# Fitting a nanobody to a gpP-related DNA-binding protein

How does a nanobody grip a surface made of small hydrophobic side chains, backbone and scattered charges? Nonpolar groups need covering, while any polar group buried along the way needs a partner. That is the problem posed by this site on a terminase gpP N-terminus-related DNA-binding protein from Gammaproteobacteria.

Target sequence: MDLNSWIEELNGQPLSLRLGITRVQSAASVLGEKPRTVYSWYRRDRAPSLQSAQGIIKASLGRVDYNGIYQPFEAKTASSARGHEHA

Starting nanobody: QVQLQESGGGLVQAGGSLRLSCAGSGRTSSILYTAWFRQAPGKEREFVSSIYWSTGVIVYRDSVKGRFTIARDNAANAVYLQMNSLKPEDTAVYYCAALRIPNMESYWGQGTQVTVSS

Numbering runs sequentially along each chain, with no antibody scheme. All structures and outcomes here are computed predictions, with nothing measured in a lab.

The site includes the target's helical Glu9, Leu10, Val30, Lys58 and Ala59, and its loop residues Gly12, Leu61 and Arg63. Every substitution is in the nanobody. Each mutant is made from and compared with the working design, the best sequence so far.

1. Q: Leu99 in CDR3 rests against target Ala59. What does Leu99→Tyr do? A: It underperforms in silico and is dropped. Tyr99 reaches target Val30, Lys58 and Ala59 and hydrogen-bonds to the Val30 backbone. However, binder Tyr33 loses its hydrogen bond to target Leu61, and other contacts slip, so the ring may cost its neighbors more than it adds.

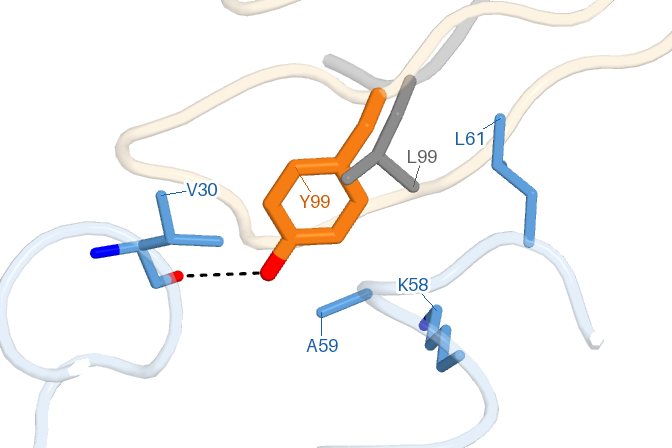
Leu99→Tyr beside target Val30, Lys58, Ala59 and Leu61, with the old side chain gray, the new one orange and target residues blue. These views use one predicted model apiece and draw its polar contacts as dashes; the discussion ignores those that don't recur across predictions.

2. Q: Met104 in CDR3 lies against target Gly55 and Ala59. How does Met104→Arg fare? A: It is predicted to stabilize the complex, and this mutant becomes the working design. Arg104 touches target Leu31 and hydrogen-bonds to the backbone of Ser29, Val30 and Leu31. Carbonyls near a helix end suit arginine's hydrogen-bond donors, which probably outweighs the bonds that binder Tyr33 and Tyr52 lose.

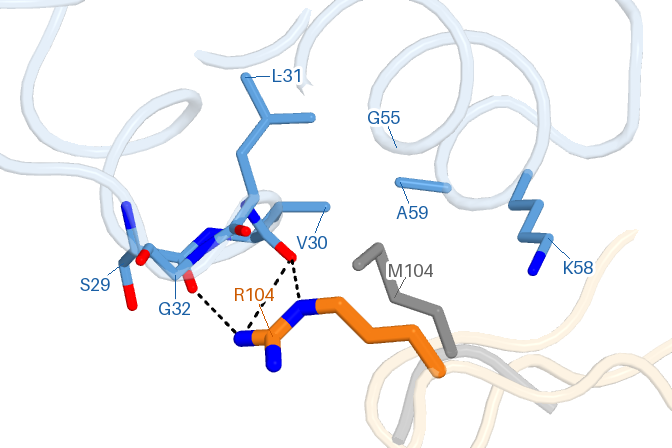
Met104→Arg with target Ser29, Val30, Leu31, Gly55 and Ala59.

3. Q: Leu32 in CDR1 contacts target Val30. What comes of Leu32→Ala? A: The prediction is essentially unchanged, and leucine stays. Ala32 only grazes target Val30, and binder Arg104 trades its bond to target Ser29 for contact with Ala59. Leucine's bulk seems dispensable here.

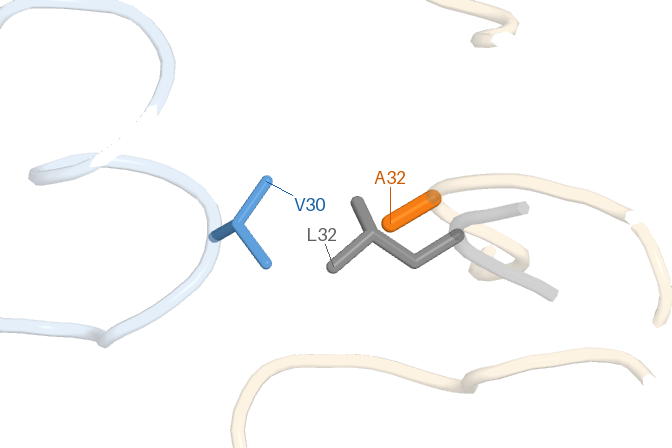
Leu32→Ala next to target Val30.

4. Q: Tyr33 in CDR1 hydrogen-bonds to the target's Ala59 backbone and touches Leu61. Tyr52 in CDR2 covers target Leu10 and Val30, while Ala98 in CDR3 has no steady contact. What about Tyr33→Ser, Tyr52→His and Ala98→Thr? A: The mutant comes out far behind in the prediction and is discarded. Ser33 and Thr98 make no lasting contact, His52 keeps only target Leu10, and binder Leu32 leaves target Val30. Uncovering that hydrophobic patch is a plausible cause.

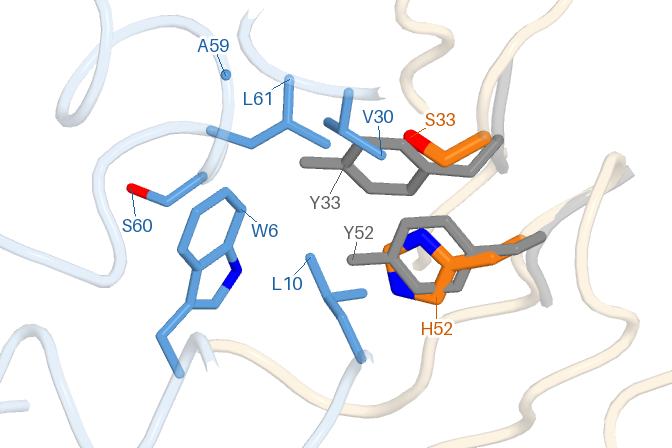
Tyr52→His and Tyr33→Ser near target Leu10, Val30, Ala59 and Leu61.

5. Q: With those tyrosines in place, and Ile101 in CDR3 making no steady contact, what do Tyr33→Ile, Tyr52→Leu and Ile101→Val do? A: Together they outperform the working design in silico, and all are carried forward. Ile33 and Leu52 both settle against target Val30, while Val101 has no regular partner. Aliphatic cover for the target's valine may repay the lost hydrogen bond, though no substitution is tested alone.

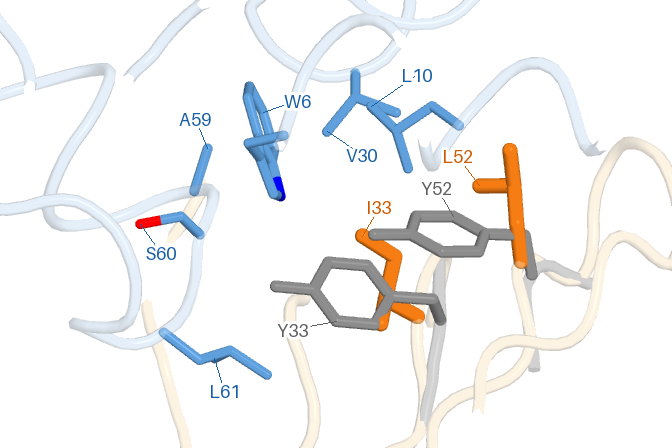
Tyr33→Ile and Tyr52→Leu near target Leu10, Val30, Ala59 and Leu61.

6. Q: Thr55 in CDR2 brushes target Ser26, Arg104 bonds to the target backbone, and Glu105 in CDR3 forms a salt bridge with target Lys58. What follows from Thr55→Pro, Arg104→Ser and Glu105→Val? A: The set is predicted to destabilize the complex severely and is dropped. No reliable binding arrangement emerges. Serine lacks arginine's reach and valine cannot form a salt bridge, so both polar anchors are presumably lost.

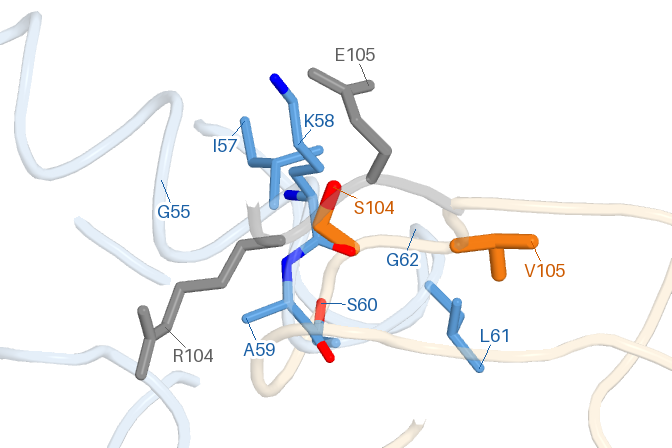
Arg104→Ser and Glu105→Val laid onto the earlier design's pose, near target Gly55, Lys58 and Ala59.

7. Q: Thr55 skims target Ser26, Val59 in CDR2 meets target Glu9, and Leu99 meets target Ala59. How do Thr55→Arg, Val59→Pro and Leu99→Glu fare? A: They underperform badly in silico and are not kept. The nanobody's placement becomes uncertain. Glu99 would put a charge against a nonpolar surface, and proline could distort the strand at binder position 59.

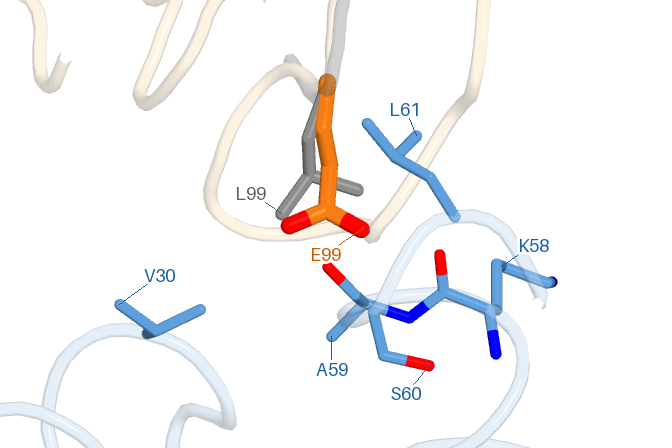
Leu99→Glu laid onto the earlier design's pose, near target Val30, Lys58, Ala59 and Leu61.

8. Q: Leu32 and Ile33 both touch target Val30, and Ala97 in CDR3 grazes target Leu61. What about Leu32→Tyr, Ile33→Val and Ala97→Gly? A: The prediction puts this mutant far behind, so it is set aside. Tyr32 spans target Leu10 and Val30, but Val33 and Gly97 only skim target Leu61. Binder positions 33 and 52 both let go of target Val30, suggesting a looser fit there.

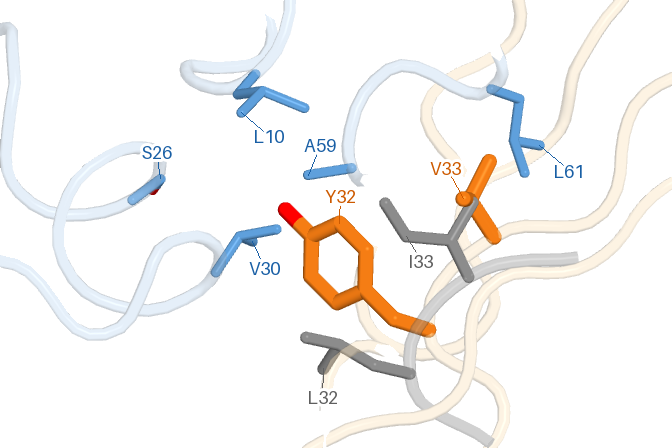
Leu32→Tyr and Ile33→Val with target Leu10, Val30 and Leu61.

9. Q: Ala35 in CDR1 and Ala98 lightly touch target Leu61, while Arg104 holds the target backbone from Ser29 to Leu31. What do Ala35→Leu, Ala98→Thr and Arg104→Leu do? A: They are predicted to destabilize the complex greatly and are dropped. The nanobody shifts: Leu104 lies against target Gly55 and Lys58, and binder Ile33 and Leu52 leave target Val30. Leu35 and Thr98 add no firm contact. Leucine's side chain cannot replace arginine's hydrogen bonds, a likely contributor.

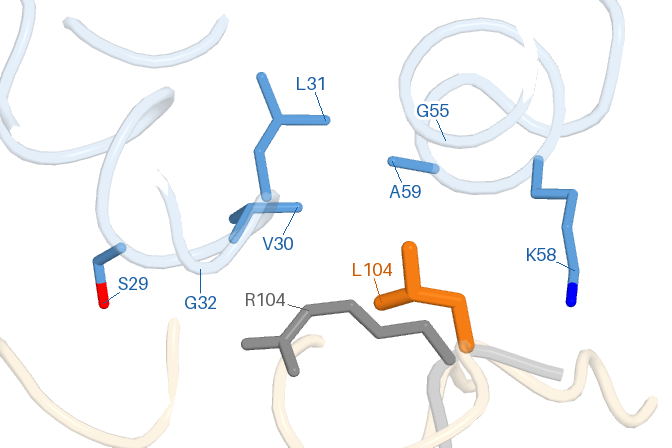
Arg104→Leu with target Ser29, Val30, Leu31, Gly55 and Lys58.

10. Q: Leu32 touches target Val30, and Ala97 and Ala98 sit at the edge of target Leu61. What comes of Leu32→Phe, Ala97→Val and Ala98→Phe? A: The mutant underperforms in silico and is not kept. Phe32 retains target Val30 and Val97 presses on Leu61, but Phe98 finds no steady partner. Binder Ile33 and Leu52 lose target Val30, and Arg104 loses its bond to target Ser29, perhaps because the added bulk displaces them.

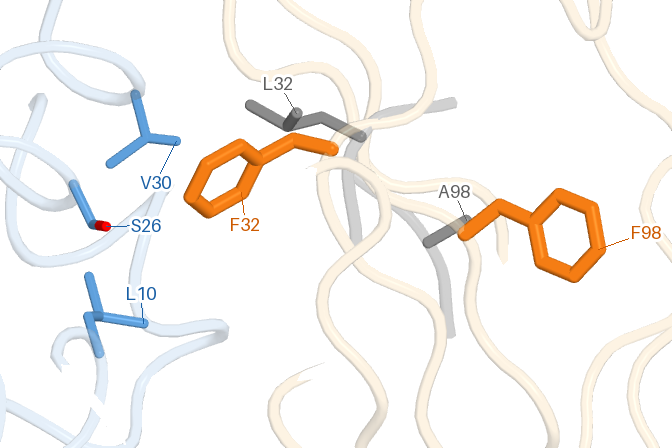
Leu32→Phe and Ala98→Phe, shown with target Leu10, Ser26 and Val30.

11. Q: Leu32 and Leu52 flank target Val30, and Ser106 in CDR3 brushes target Leu61. How do Leu32→Phe, Leu52→Phe and Ser106→Arg fare? A: They come out far behind in the prediction and are discarded. Phe32 stays on target Val30, Phe52 moves to Leu10, and Arg106 lies against Lys58 and Leu61. Binder Arg104 loses its bonds to target Ser29 and Val30. That loss, or the positive charge beside target Lys58, may be responsible.

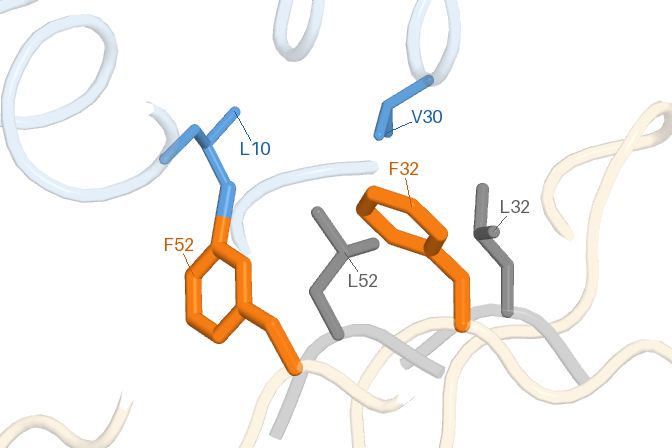
Leu52→Phe and Leu32→Phe beside target Leu10 and Val30.

12. Q: Val57 in CDR2 rests on target Gly12, while Ala98 and Ser106 graze target Leu61. What about Val57→Leu, Ala98→Ser and Ser106→Asp? A: A large destabilization is predicted, and the working design stands. The complex has no dependable geometry, so contacts cannot explain the result. Aspartate beside the target's hydrophobic Leu61 is one suspect.

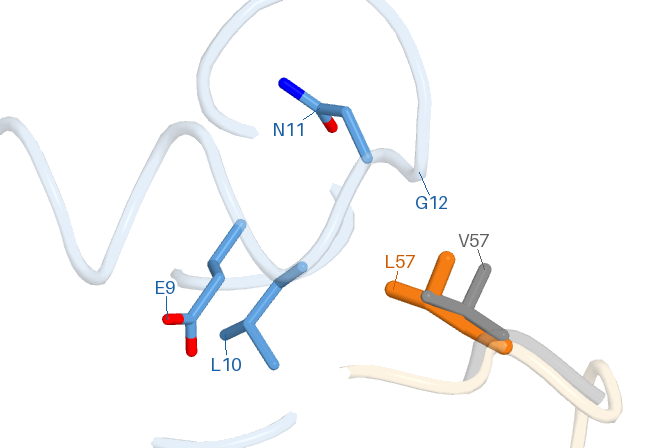
Val57→Leu laid onto the earlier design's pose, near target Glu9, Leu10, Asn11 and Gly12.

13. Q: Leu52 meets target Val30, Val59 meets target Glu9, and Ser106 skims target Leu61. What follows from Leu52→Met, Val59→Tyr and Ser106→Ile? A: This mutant underperforms heavily in silico and is dropped. No convincing docking is found. Tyrosine and isoleucine are much larger than the residues they replace, so crowding is possible but unconfirmed.

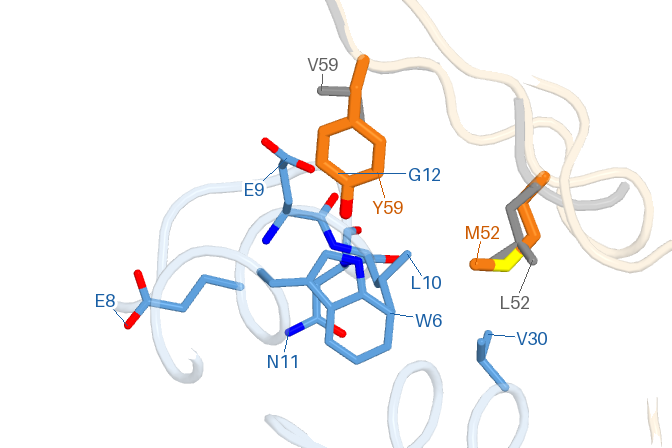
Val59→Tyr and Leu52→Met laid onto the earlier design's pose, near target Glu9, Leu10 and Val30.

14. Q: Ser30 in CDR1 has no steady contact, Leu99 touches target Ala59, and Ser106 brushes target Leu61. What do Ser30→Gly, Leu99→Tyr and Ser106→Ala do? A: The mutant comes out ahead in the prediction and becomes the working design. Tyr99 spans target Val30, Lys58 and Ala59, Ala106 grazes Lys58 and Leu61, and Gly30 stays unengaged. Binder Ala97 closes on target Leu61, although Ile33 loosens and Arg104 keeps only its bond to target Val30. Tyr99 fell behind in mutant 1, so its value apparently depends on the surrounding residues, which have since changed.

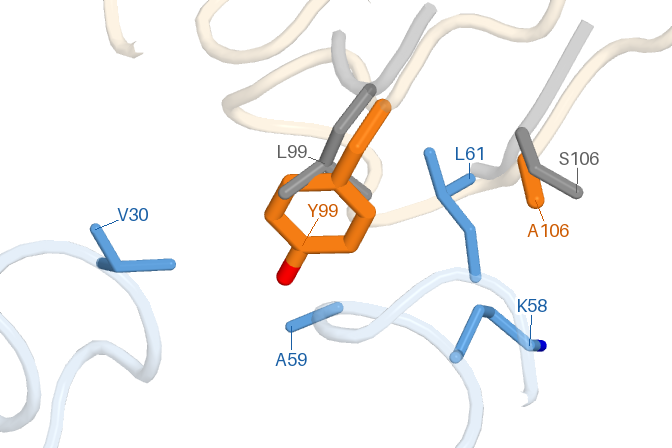
Leu99→Tyr and Ser106→Ala with target Val30, Lys58, Ala59 and Leu61.

15. Q: Ile33 now lightly touches target Val30, Ala59 and Leu61. Tyr99 spans target Val30, Lys58 and Ala59, and Arg104 bonds to the target's Val30 backbone. What about Ile33→Pro, Tyr99→Pro and Arg104→Asn? A: The prediction places them far behind, and none is kept. The binding mode is unresolved. The prolines may bend CDR1 and CDR3, and asparagine is probably too short to stand in for arginine.

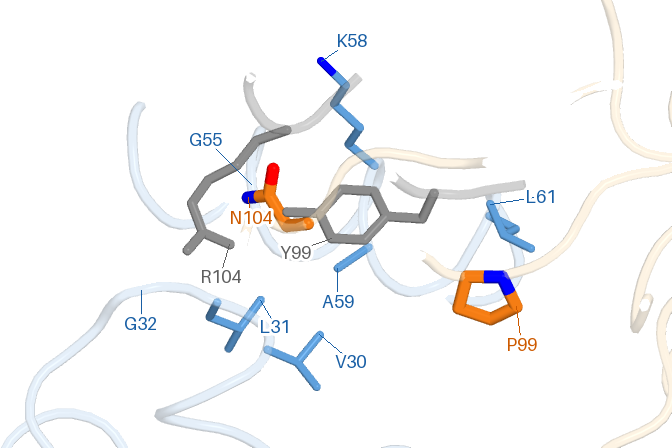
Arg104→Asn and Tyr99→Pro with target Val30, Leu31, Lys58 and Ala59.

16. Q: Val59 contacts target Glu9, Val101 grazes target Val30, and Glu105 pairs with target Lys58. How do Val59→Glu, Val101→Leu and Glu105→Arg fare? A: They are predicted to destabilize the complex sharply and are discarded. No trustworthy arrangement appears. Repulsion is a reasonable guess, since Glu59 would face the target's Glu9 and Arg105 its Lys58.

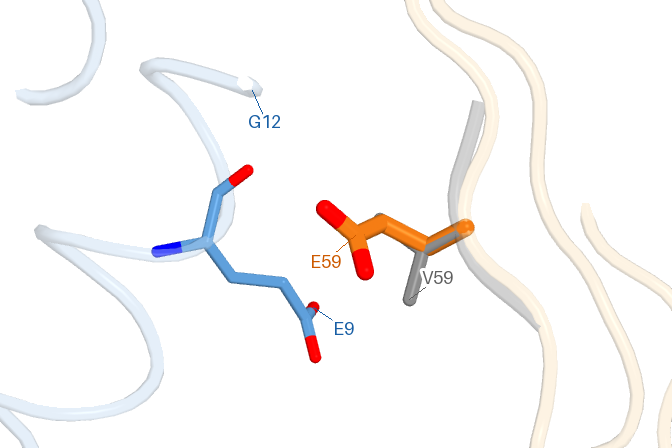
Val59→Glu laid onto the earlier design's pose, near target Glu9 and Gly12.

17. Q: Ile33 and Tyr99 border target Val30 and Ala59, and Ala106 skims target Lys58 and Leu61. What comes of Ile33→Asp, Tyr99→His and Ala106→Ser? A: In silico the mutant underperforms by a wide margin, and it is dropped. The nanobody has no clear placement. Each substitution adds polarity to a largely nonpolar area, where burying Asp33 could be especially costly.

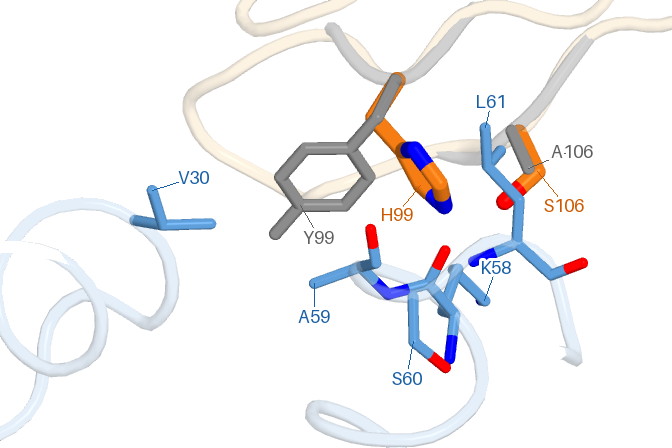
Tyr99→His and Ala106→Ser laid onto the earlier design's pose, near target Val30, Lys58, Ala59 and Leu61.

18. Q: Tyr99 covers target Val30, Lys58 and Ala59, Arg104 bonds to target Val30, and Glu105 pairs with target Lys58. What do Tyr99→Arg, Arg104→Asn and Glu105→Ile do? A: They come out far behind in the prediction and are not kept. The modelled complex is too uncertain to read. The set likely removes both polar anchors while bringing a positive charge toward target Lys58.

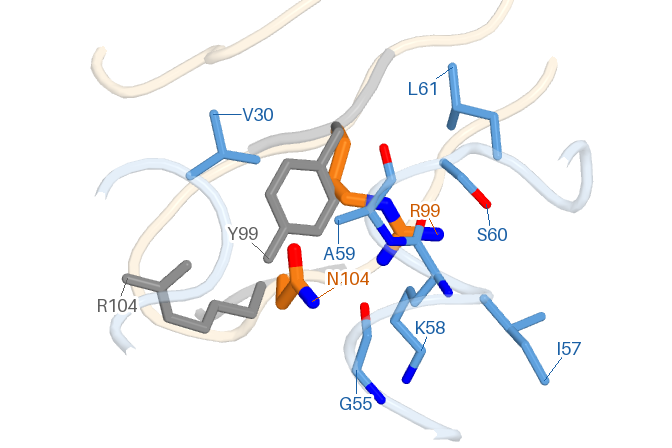
Tyr99→Arg and Arg104→Asn laid onto the earlier design's pose, near target Val30, Gly55, Lys58 and Ala59.

The best design is mutant 14, which far outperforms the start in silico and has a confidently predicted interface. It carries Ser30→Gly, Tyr33→Ile, Tyr52→Leu, Leu99→Tyr, Ile101→Val, Met104→Arg and Ser106→Ala.

Final nanobody: QVQLQESGGGLVQAGGSLRLSCAGSGRTSGILITAWFRQAPGKEREFVSSILWSTGVIVYRDSVKGRFTIARDNAANAVYLQMNSLKPEDTAVYYCAAYRVPNREAYWGQGTQVTVSS

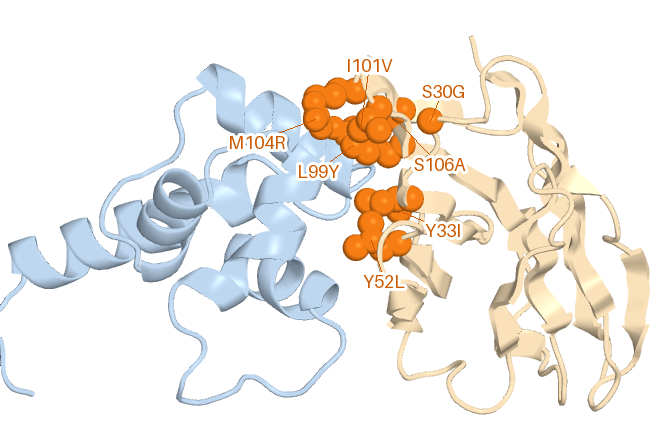
The whole final complex, with the target pale blue, the binder pale orange and side chains that differ from the start as orange spheres.

What does this target want from a binder? The predictions favor nonpolar cover for its Val30, supplied by binder Leu52, Tyr99 and Leu32, although alanine served equally well at position 32 when tried. Tyr99 is favored only in the later design, alongside aliphatic residues at 33 and 52. Binder Phe37, Ala97 and Trp108 surround target Leu61, and Phe37 and Phe47 meet target Arg63. At the other edge, compact Val57 and Val59 sit against target Gly12 and Glu9.

They also favor a long hydrogen-bond donor at binder position 104 for the backbone around target Val30, and an acid at 105 for target Lys58. Arg104 is the only gain isolated by a single substitution.

The warnings come mostly from combined substitutions and are less certain. The predictions disfavor shortening Arg104, setting like charges against target Glu9 or Lys58, and placing charged or small polar side chains at binder positions 33 and 99. They also weigh against prolines in the contact regions and extra bulk at binder positions 98 and 106.